The starting design was a 121-residue nanobody (VHH) that sat against the C-terminal helix of a TIGR01244 family phosphatase from Betaproteobacteria. Nothing was measured at the bench: all structures and effects on binding were predicted by a model.

Target sequence: MTIQITKLSDDFSTAPQISVEDIAEIAQLGFKAIINNRPDNEGGGDQPTSSQLKAVAEALGLTYNHIPVIPNNIQVEQVATFATAYAVAPKPVLGFCRTGNRAGSIFKLAQVGK

Starting design: EVQLVESGGGLVQPGGSLTLSCAASGSTDRIRAMAWYRQAPGKKRELVAGIDDEGGEVYMDSVKGRFTISRDNAKNSVYLQMNSLRAEDTAVYYCTAVKYSGVSGNNKLYWGQGTLVTVSS

The predicted pose of the binder on its target:
């Protein structure tokens, strides 16, 4: 299955919810890190857990960070945590949540004062 | 290039309100996010509130419920409505913006000159 990727900079792109199966494609596309902005159990029974995605990502050599953000409730502490995780992550980085919107917003908000 | 001009600062009593405005001019397409920072004398600059091009917002904890950030894309402007002002809100407030540079593929950060807010009896 082909994942839907939106590029926000040379080093950062977003996607909607990824599956375990998508991670091999993510690695083949050249991404070195994944940041998950979606809380576990948000989408019901067919949402992979962060730990399932982490295990597969790390097995394929990608770094993985989980920074859950509740919709419409981005907090300054999460922006700061994201900024730190992004700064140290190998590039390029793929961020995701349910639709990609939270991942895009937290990235943009981390950039606005850096 | 983007120029940011802040306005709306001034002297106000505790409990009062002010609206700050920041007008962006120049090459304002693809502004991805805008924010207000503030800096009081002798203190580090801090993020007060931010808003992105799709309506995502962030607020520092001490201003939640008192300050509201908003934007008007038609005027390329961002606003900070500041209610229930306190002495600790006294600072120079700076507008910032980040714009996507299609040429370099990276984001570029711009700062305004600042507008002073003084909360005093």
């Amino acid at each position: 299955m082909t994942i839907q990727i939106t590029k926000l900079s040379d080093d950062f792109s977003t996607a909607p919810q990824i599956s375990v199966e998508d991670i091999a494609e993510i690695a083949q596309l050249g991404f070195k890190a994944i940041i998950n902005n979606r809380p576990d159990n948000e989408g019901g029974g067919d949402q992979p857990t962060s730990s399932q995605l982490k295990a597969v990502a790390e097995a394929l050599g990608l770094t993985y960070n989980h920074i859950p953000v509740i919709p419409n409730n981005i907090q300054v502490e999460q922006v700061a945590t994201f900024a730190t995780a992004y700064a140290v992550a190998p590039k390029p980085v793929l961020g995701f949540c349910r639709t990609g919107n939270r991942a895009g917003s937290i990235f943009k908000l981390a950039q606005v004062g850096k | 290039e983007v120029q940011l001009v802040e306005s709306g600062g001034g002297l106000v009593q505790p409990g009062g309100s002010l609206t700050l405005s920041c007008a962006a001019s120049g090459s304002t397409d693809r502004i991805r996010a805008m924010a207000w920072y503030r800096q009081a004398p002798g203190k580090k600059r801090e993020l007060v509130a931010g808003i992105d091009d799709e309506g995502g917002e962030v607020y520092m904890d001490s201003v939640k419920g008192r300050f509201t950030i908003s934007r008007d894309n038609a005027k390329n402007s961002v606003y900070l409505q500041m209610n229930s002002l306190r002495a600790e809100d006294t600072a120079v407030y700076y507008c910032t913006a980040v714009k996507y540079s299609g040429v370099s593929g990276n984001n570029k950060l711009y700062w305004g000159q600042g507008t002073l807010v003084t909360v005093s009896s």

Residues are numbered sequentially along each chain, not by an antibody scheme. In CDR1, binder Ala33 lay against target Lys108 and Val112, and binder Ala35 against the same valine. In CDR2, Asp52 hydrogen-bonded to target Ser105, Asp53 formed a salt bridge with target Lys108, and Val58 covered target Ile74, Gln75, Val76 and Leu109. CDR3 residues Val98 and Leu109, with framework Tyr37, surrounded the end of the helix at target Gln111 to Gly113. Binder Arg32 and Gly105 hydrogen-bonded to the backbone of target Leu8 and Asp10, respectively. Each trial was built on and compared with the baseline, the best design up to that point.

In trial 1, A33F made the modelled interaction much weaker. The alanine had fitted against target Lys108 and Val112, whereas the phenylalanine variant could not be placed reliably. There was probably no room for a ring so close to the helix.

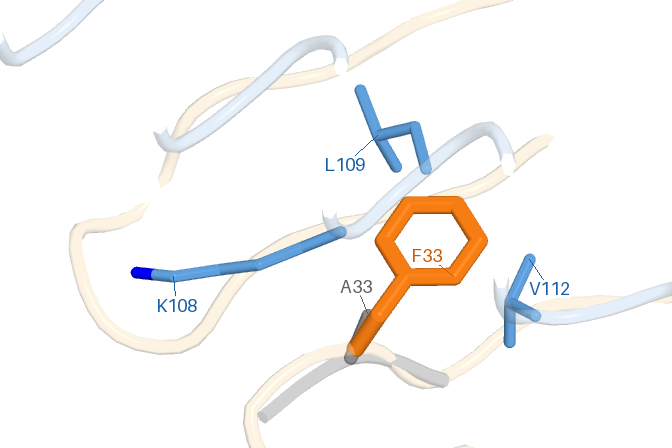
A33F overlaid on the baseline pose near target Lys108, Leu109 and Val112, with the old side chain gray, the new one orange and target residues blue. Each close-up shows one of several predicted models, with close polar atoms joined by dashes; a bond that most other predictions lack is treated as absent in the text.

Trial 2, G105R, left the modelled interaction about the same. The glycine's backbone hydrogen bond to target Asp10 disappeared, and the arginine found no lasting partner. New packing on target Val76 and Val79 may have offset this and other losses. The starting design remained the baseline.

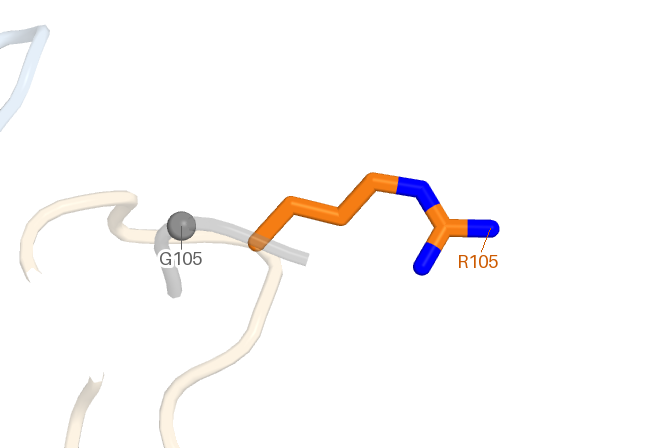
G105R with the two binders superimposed and no target residue near enough to be drawn.

With Y100I/S101D in trial 3, the modelled interaction became stronger. In CDR3, Tyr100 had only grazed target Leu8 and Ser9, but Ile100 lay against target Lys108 and Gln111, whose methylene groups suit an aliphatic neighbor. Neither residue at binder position 101 kept a target contact. Binder Gly102 gained a backbone hydrogen bond to target Asp10, and binder Asp52 a salt bridge to target Lys108, although binder Arg32 left target Leu8 and sat near that lysine's like charge. The isoleucine seemed the likelier contributor, but the swaps were not tested apart. Both were carried forward.

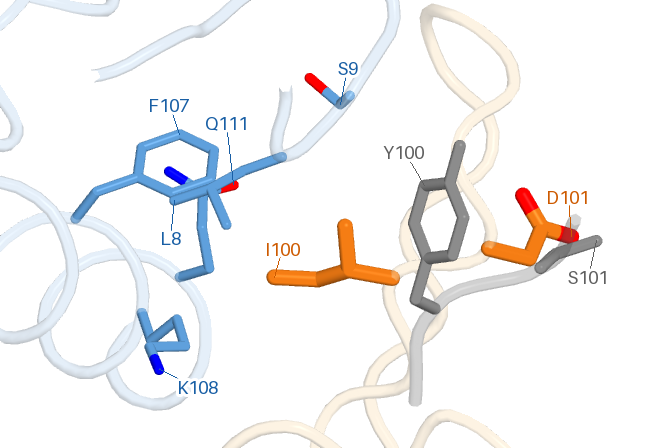
Y100I/S101D with target Leu8, Ser9, Phe107, Lys108 and Gln111.

Trial 4 introduced G50E/I51T, and the modelled interaction weakened sharply. Both original CDR2 residues had lightly touched target Leu109, and the variant had no dependable pose. A charge beside that leucine, or the loss of an isoleucine supporting the nanobody's fold, could have been responsible.

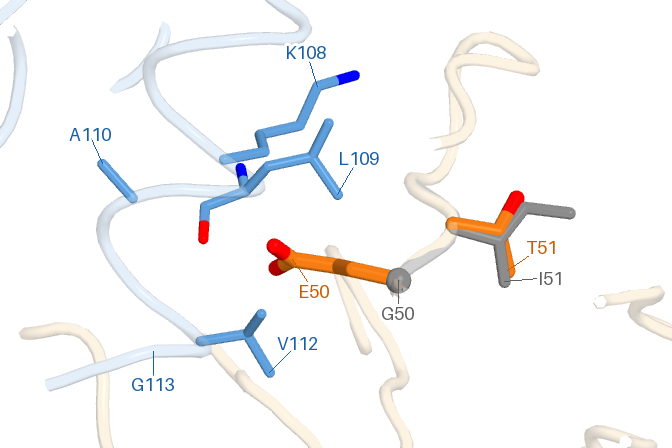
G50E/I51T overlaid on the baseline pose near target Lys108, Leu109, Ala110, Val112 and Gly113.

E54H/V98Y, in trial 5, gave a weaker modelled interaction. His54 hydrogen-bonded to target Lys108, which the glutamate had hardly reached, and Tyr98 added target Phe107 to the valine's contacts. However, CDR3 lost hydrogen bonds to target Asp10 and Gln111, suggesting that the bulky ring may have displaced the loop.

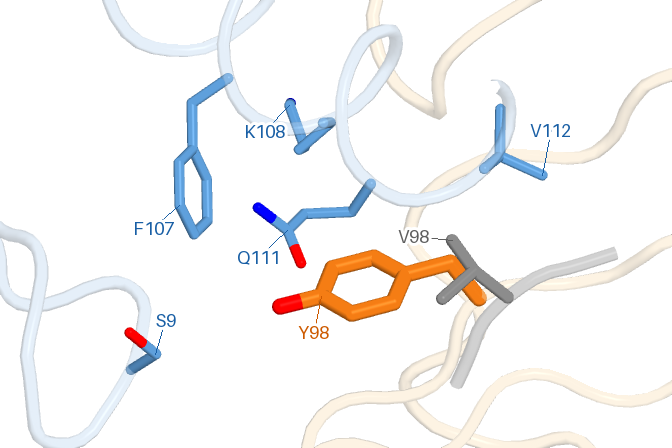
V98Y with target Ser9, Phe107, Lys108, Gln111 and Val112.

In trial 6, S104T made no appreciable difference to the modelled interaction. Threonine preserved the CDR3 serine's hydrogen bond to target Asp11, as expected of another hydroxyl side chain, and added some packing there. The swap was not kept.

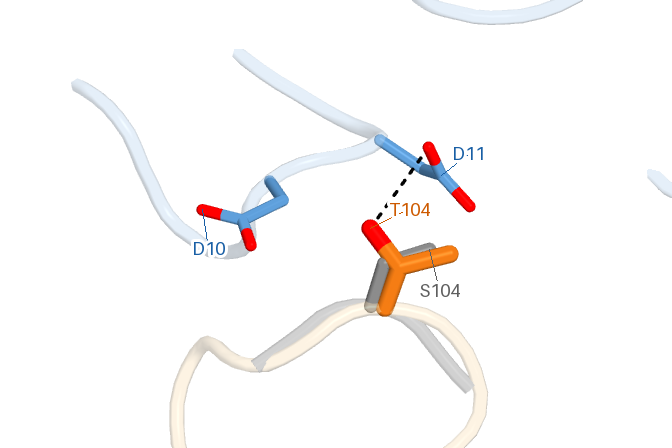
S104T beside target Asp10 and Asp11.

Trial 7 combined A33V/E54D and greatly weakened the modelled interaction. Val33 added target Leu109 to the alanine's contacts, and Asp54 formed a salt bridge with target Lys108. Yet binder Tyr37 and Leu109 lost their hold on target Gly113 and Lys114, respectively. Together with trial 1, this suggested that extra bulk at binder position 33 disturbed the fit, although the valine was not tested alone.

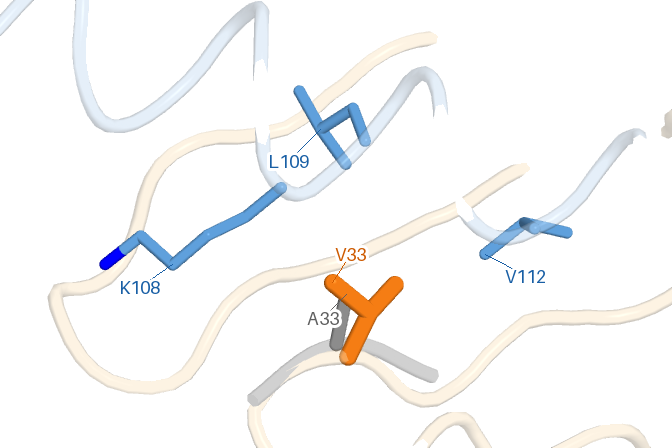
A33V with target Lys108, Leu109 and Val112.

After V98N in trial 8, the modelled interaction was much weaker. Asparagine still touched target Gln111 and Val112, but binder Asp52 lost its salt bridge to target Lys108. A polar amide was probably a poor replacement for a hydrophobic side chain against the target's valine, even with the same neighbors.

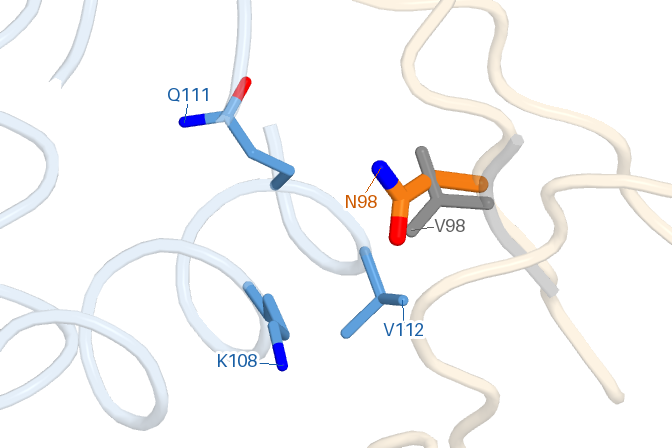
V98N with target Lys108, Gln111 and Val112.

Trial 9, V58E/N107T, produced a far weaker modelled interaction. The nanobody moved to a different pose, with Glu58 on target Ala87 and Thr107 exchanging the asparagine's bond to target Gln111 for contacts with target Asn65, His66 and Thr81. The largely hydrophobic patch that binder Val58 had covered was plausibly unable to accommodate a carboxylate.

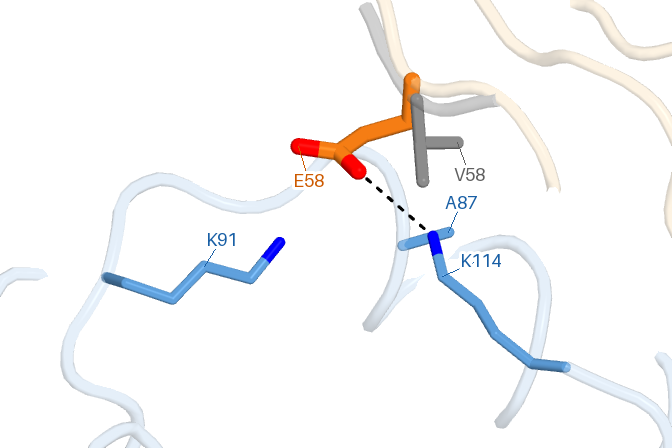
V58E with the two binders superimposed, near target Ala87, Lys91 and Lys114.

G56V in trial 10 left the modelled interaction essentially unchanged. The glycine had skimmed target Ser105 and Leu109, and the valine rested on the serine. This CDR2 position evidently had room, but a nonpolar contact with a small polar residue seemed to offer little, and the baseline stood.

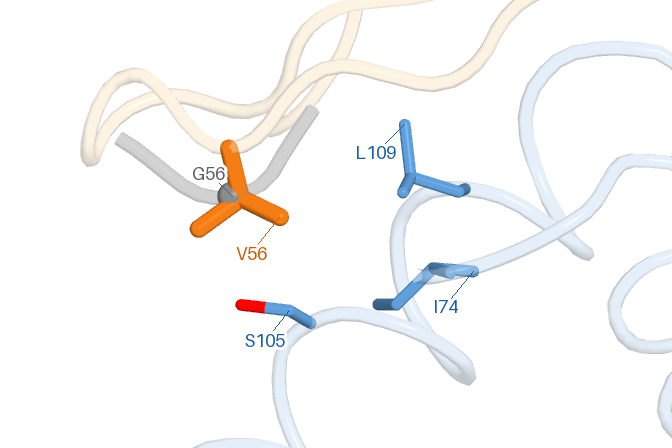
G56V with target Ile74, Ser105 and Leu109.

In trial 11, G50D/Y59F weakened the modelled interaction substantially. The original residues had made only glancing contacts, Gly50 with target Leu109 and Tyr59 with target Ile74 and Val76. In the variant's altered pose, Asp50 hydrogen-bonded to target Thr49 and Ser51, while Phe59 had no stable partner. As in trial 4, an acid at binder position 50 was a likely cause, though both trials included a second swap.

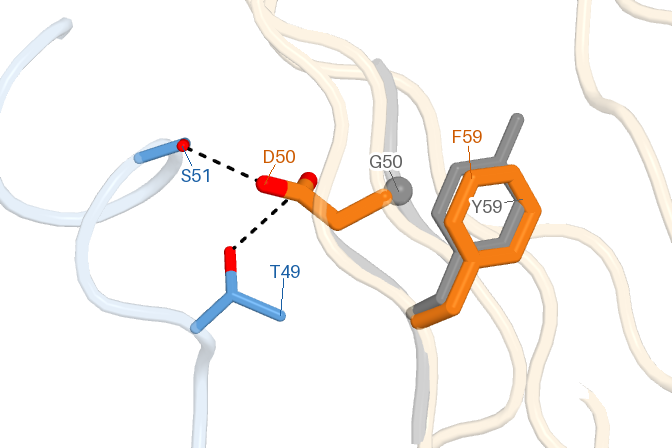
G50D/Y59F with the two binders superimposed, near target Thr49 and Ser51.

Trial 12 tested E54Y, and the modelled interaction held level. In place of the glutamate's marginal contact with target Lys108, the tyrosine lay against target Asn101 and hydrogen-bonded to it. The contacts did not explain why this brought no gain, and the swap was dropped.

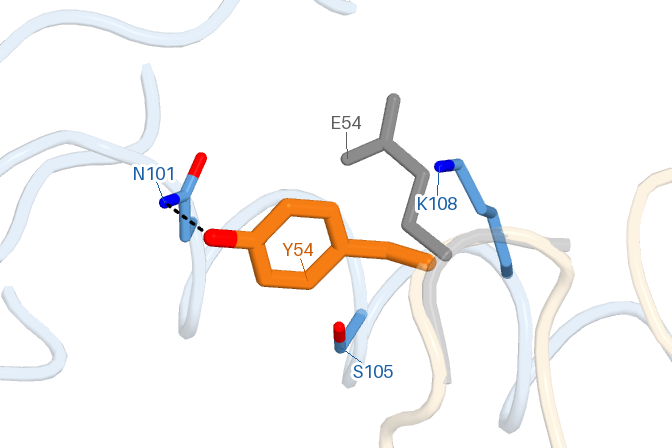
E54Y with target Asn101, Ser105 and Lys108.

With E57T/N107K in trial 13, the modelled interaction was about as strong as before. Binder position 57 stayed at the fringe of target Ile74 and Leu109, while Lys107 retained the asparagine's hydrogen bond to target Gln111 and added packing. Both positions apparently kept their roles, and neither swap was adopted.

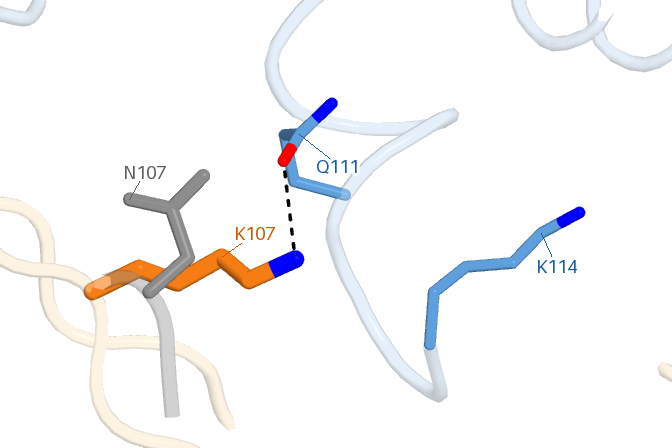
N107K with target Gln111 and Lys114.

D52T/V58I made the modelled interaction much weaker in trial 14. Ile58 touched the same target residues as the valine. Thr52 stayed against target Ser105 and Lys108 but lacked the aspartate's hydrogen bond and salt bridge to them, and a new bridge from binder Glu54 to that lysine did not compensate. The lost polar bonds offered the simplest explanation, although crowding by the isoleucine could not be excluded.

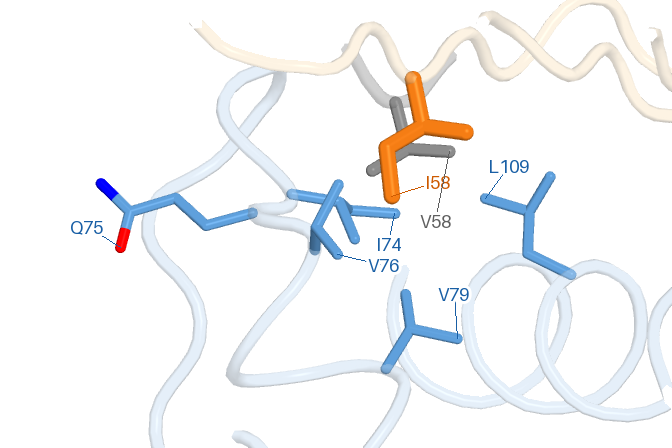
V58I with target Ile74, Gln75, Val76, Val79 and Leu109.

Trial 15, D53S/E57V, left the modelled interaction far weaker. Ser53 made a hydrogen bond to target Lys108 where the aspartate had made a salt bridge, and Val57 remained peripheral. Binder Asp52 also lost its bridge to that lysine, and binder Gly102 its bond to target Asp10. The loss of charge pairing around the lysine probably mattered most.

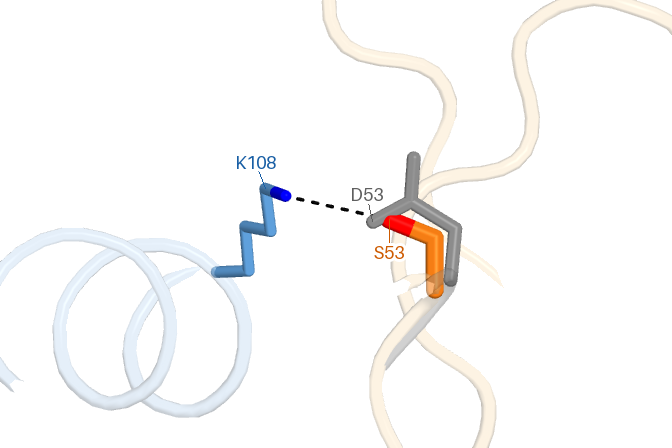
D53S beside target Lys108.

In trial 16, L109N strengthened the modelled interaction. The binder's CDR3 leucine had rested on target Val112 and Lys114. Asparagine instead hydrogen-bonded to the backbone of target Gln111, Gly113 and Lys114, and binder Tyr37 gained a bond to the backbone of target Val112. The end of a helix exposes unpaired backbone groups, which probably suited an amide better than a hydrocarbon. This variant became the baseline.

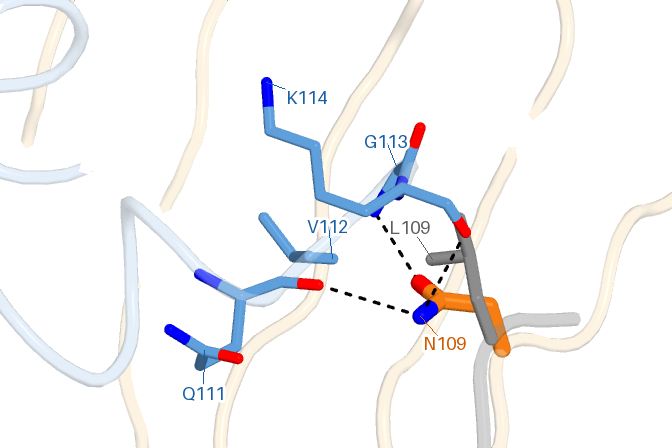
L109N with target Gln111, Val112, Gly113 and Lys114.

Trial 17 brought E57V/G102Q and no real change in the modelled interaction. Gln102 kept the glycine's bond to target Asp10, which needed only the backbone, though CDR3 gave up some packing on target Gln111 and a bond to target Asp11. Val57, like the glutamate, scarcely met the target, and its tolerance here pointed to D53S as the costly swap in trial 15. The baseline was retained.

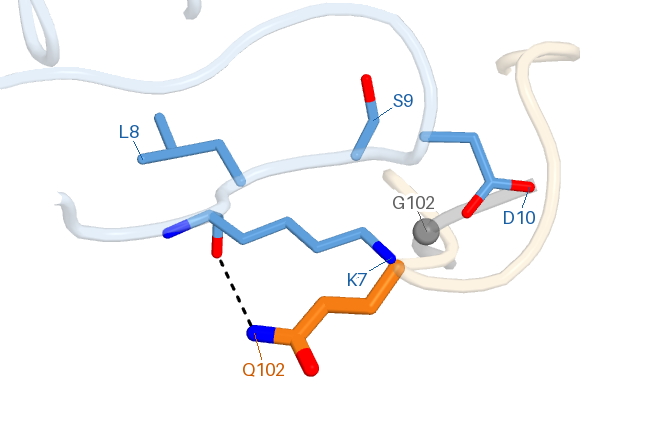
G102Q with target Lys7, Leu8, Ser9 and Asp10.

G56I/V98P, in trial 18, gave a much weaker modelled interaction. Ile56 leaned on target Ser105, as the harmless valine had in trial 10. Pro98 still met target Gln111 and Val112, but binder Ile100 lost its packing on the helix and binder Gly102 its bond to target Asp10. Proline's constrained backbone may have reshaped CDR3.

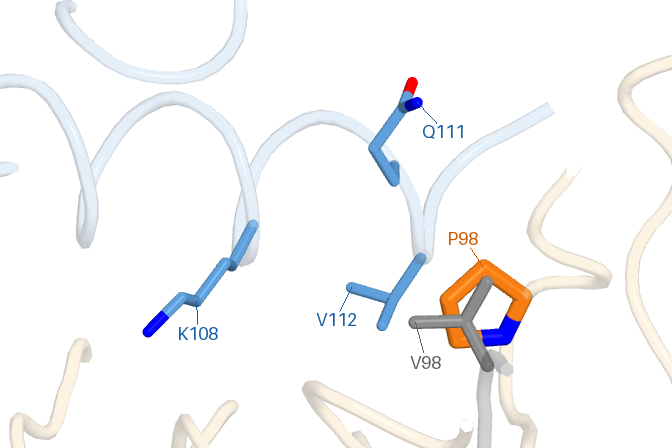
V98P with target Lys108, Gln111 and Val112.

The best design was that of trial 16, carrying Y100I/S101D/L109N. Its modelled interaction was far stronger than the starting design's, and its interface was predicted with confidence.

Final design: EVQLVESGGGLVQPGGSLTLSCAASGSTDRIRAMAWYRQAPGKKRELVAGIDDEGGEVYMDSVKGRFTISRDNAKNSVYLQMNSLRAEDTAVYYCTAVKIDGVSGNNKNYWGQGTLVTVSS

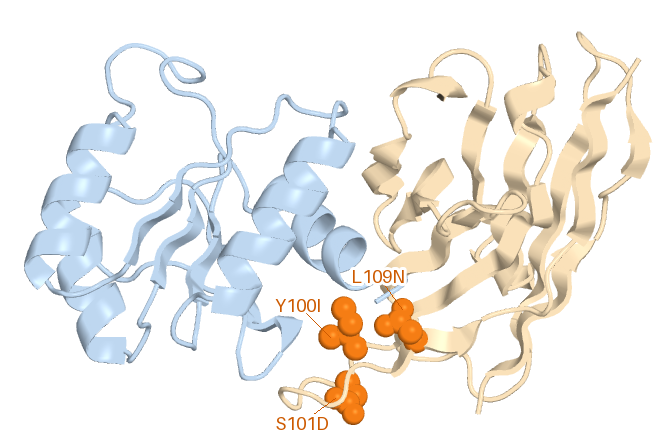
The final complex, with the target pale blue, the binder pale orange and the side chains changed by Y100I/S101D/L109N as orange spheres.

Overall, the predictions favored a binder that fitted closely along the target's C-terminal helix. Target Val112 was best met by small or compact nonpolar side chains, namely binder Ala33, Ala35 and Val98. Binder Val58 covered the patch around target Ile74, Val76, Val79 and Leu109, and an aliphatic Ile100 lay along target Phe107, Lys108 and Gln111. The favored polar partners were binder Asp52 and Asp53 for target Ser105 and Lys108, and an amide at binder position 109 for the backbone at the helix end. Binder positions 54, 56, 57, 102, 104, 105 and 107 each accepted at least one swap without predicted benefit. The predictions argued against bulk at binder position 33 and a polar residue at 98. On the less direct evidence of paired swaps, they also disfavored tyrosine or proline at 98, acids at 50 or 58, and removal of either aspartate at 52 and 53.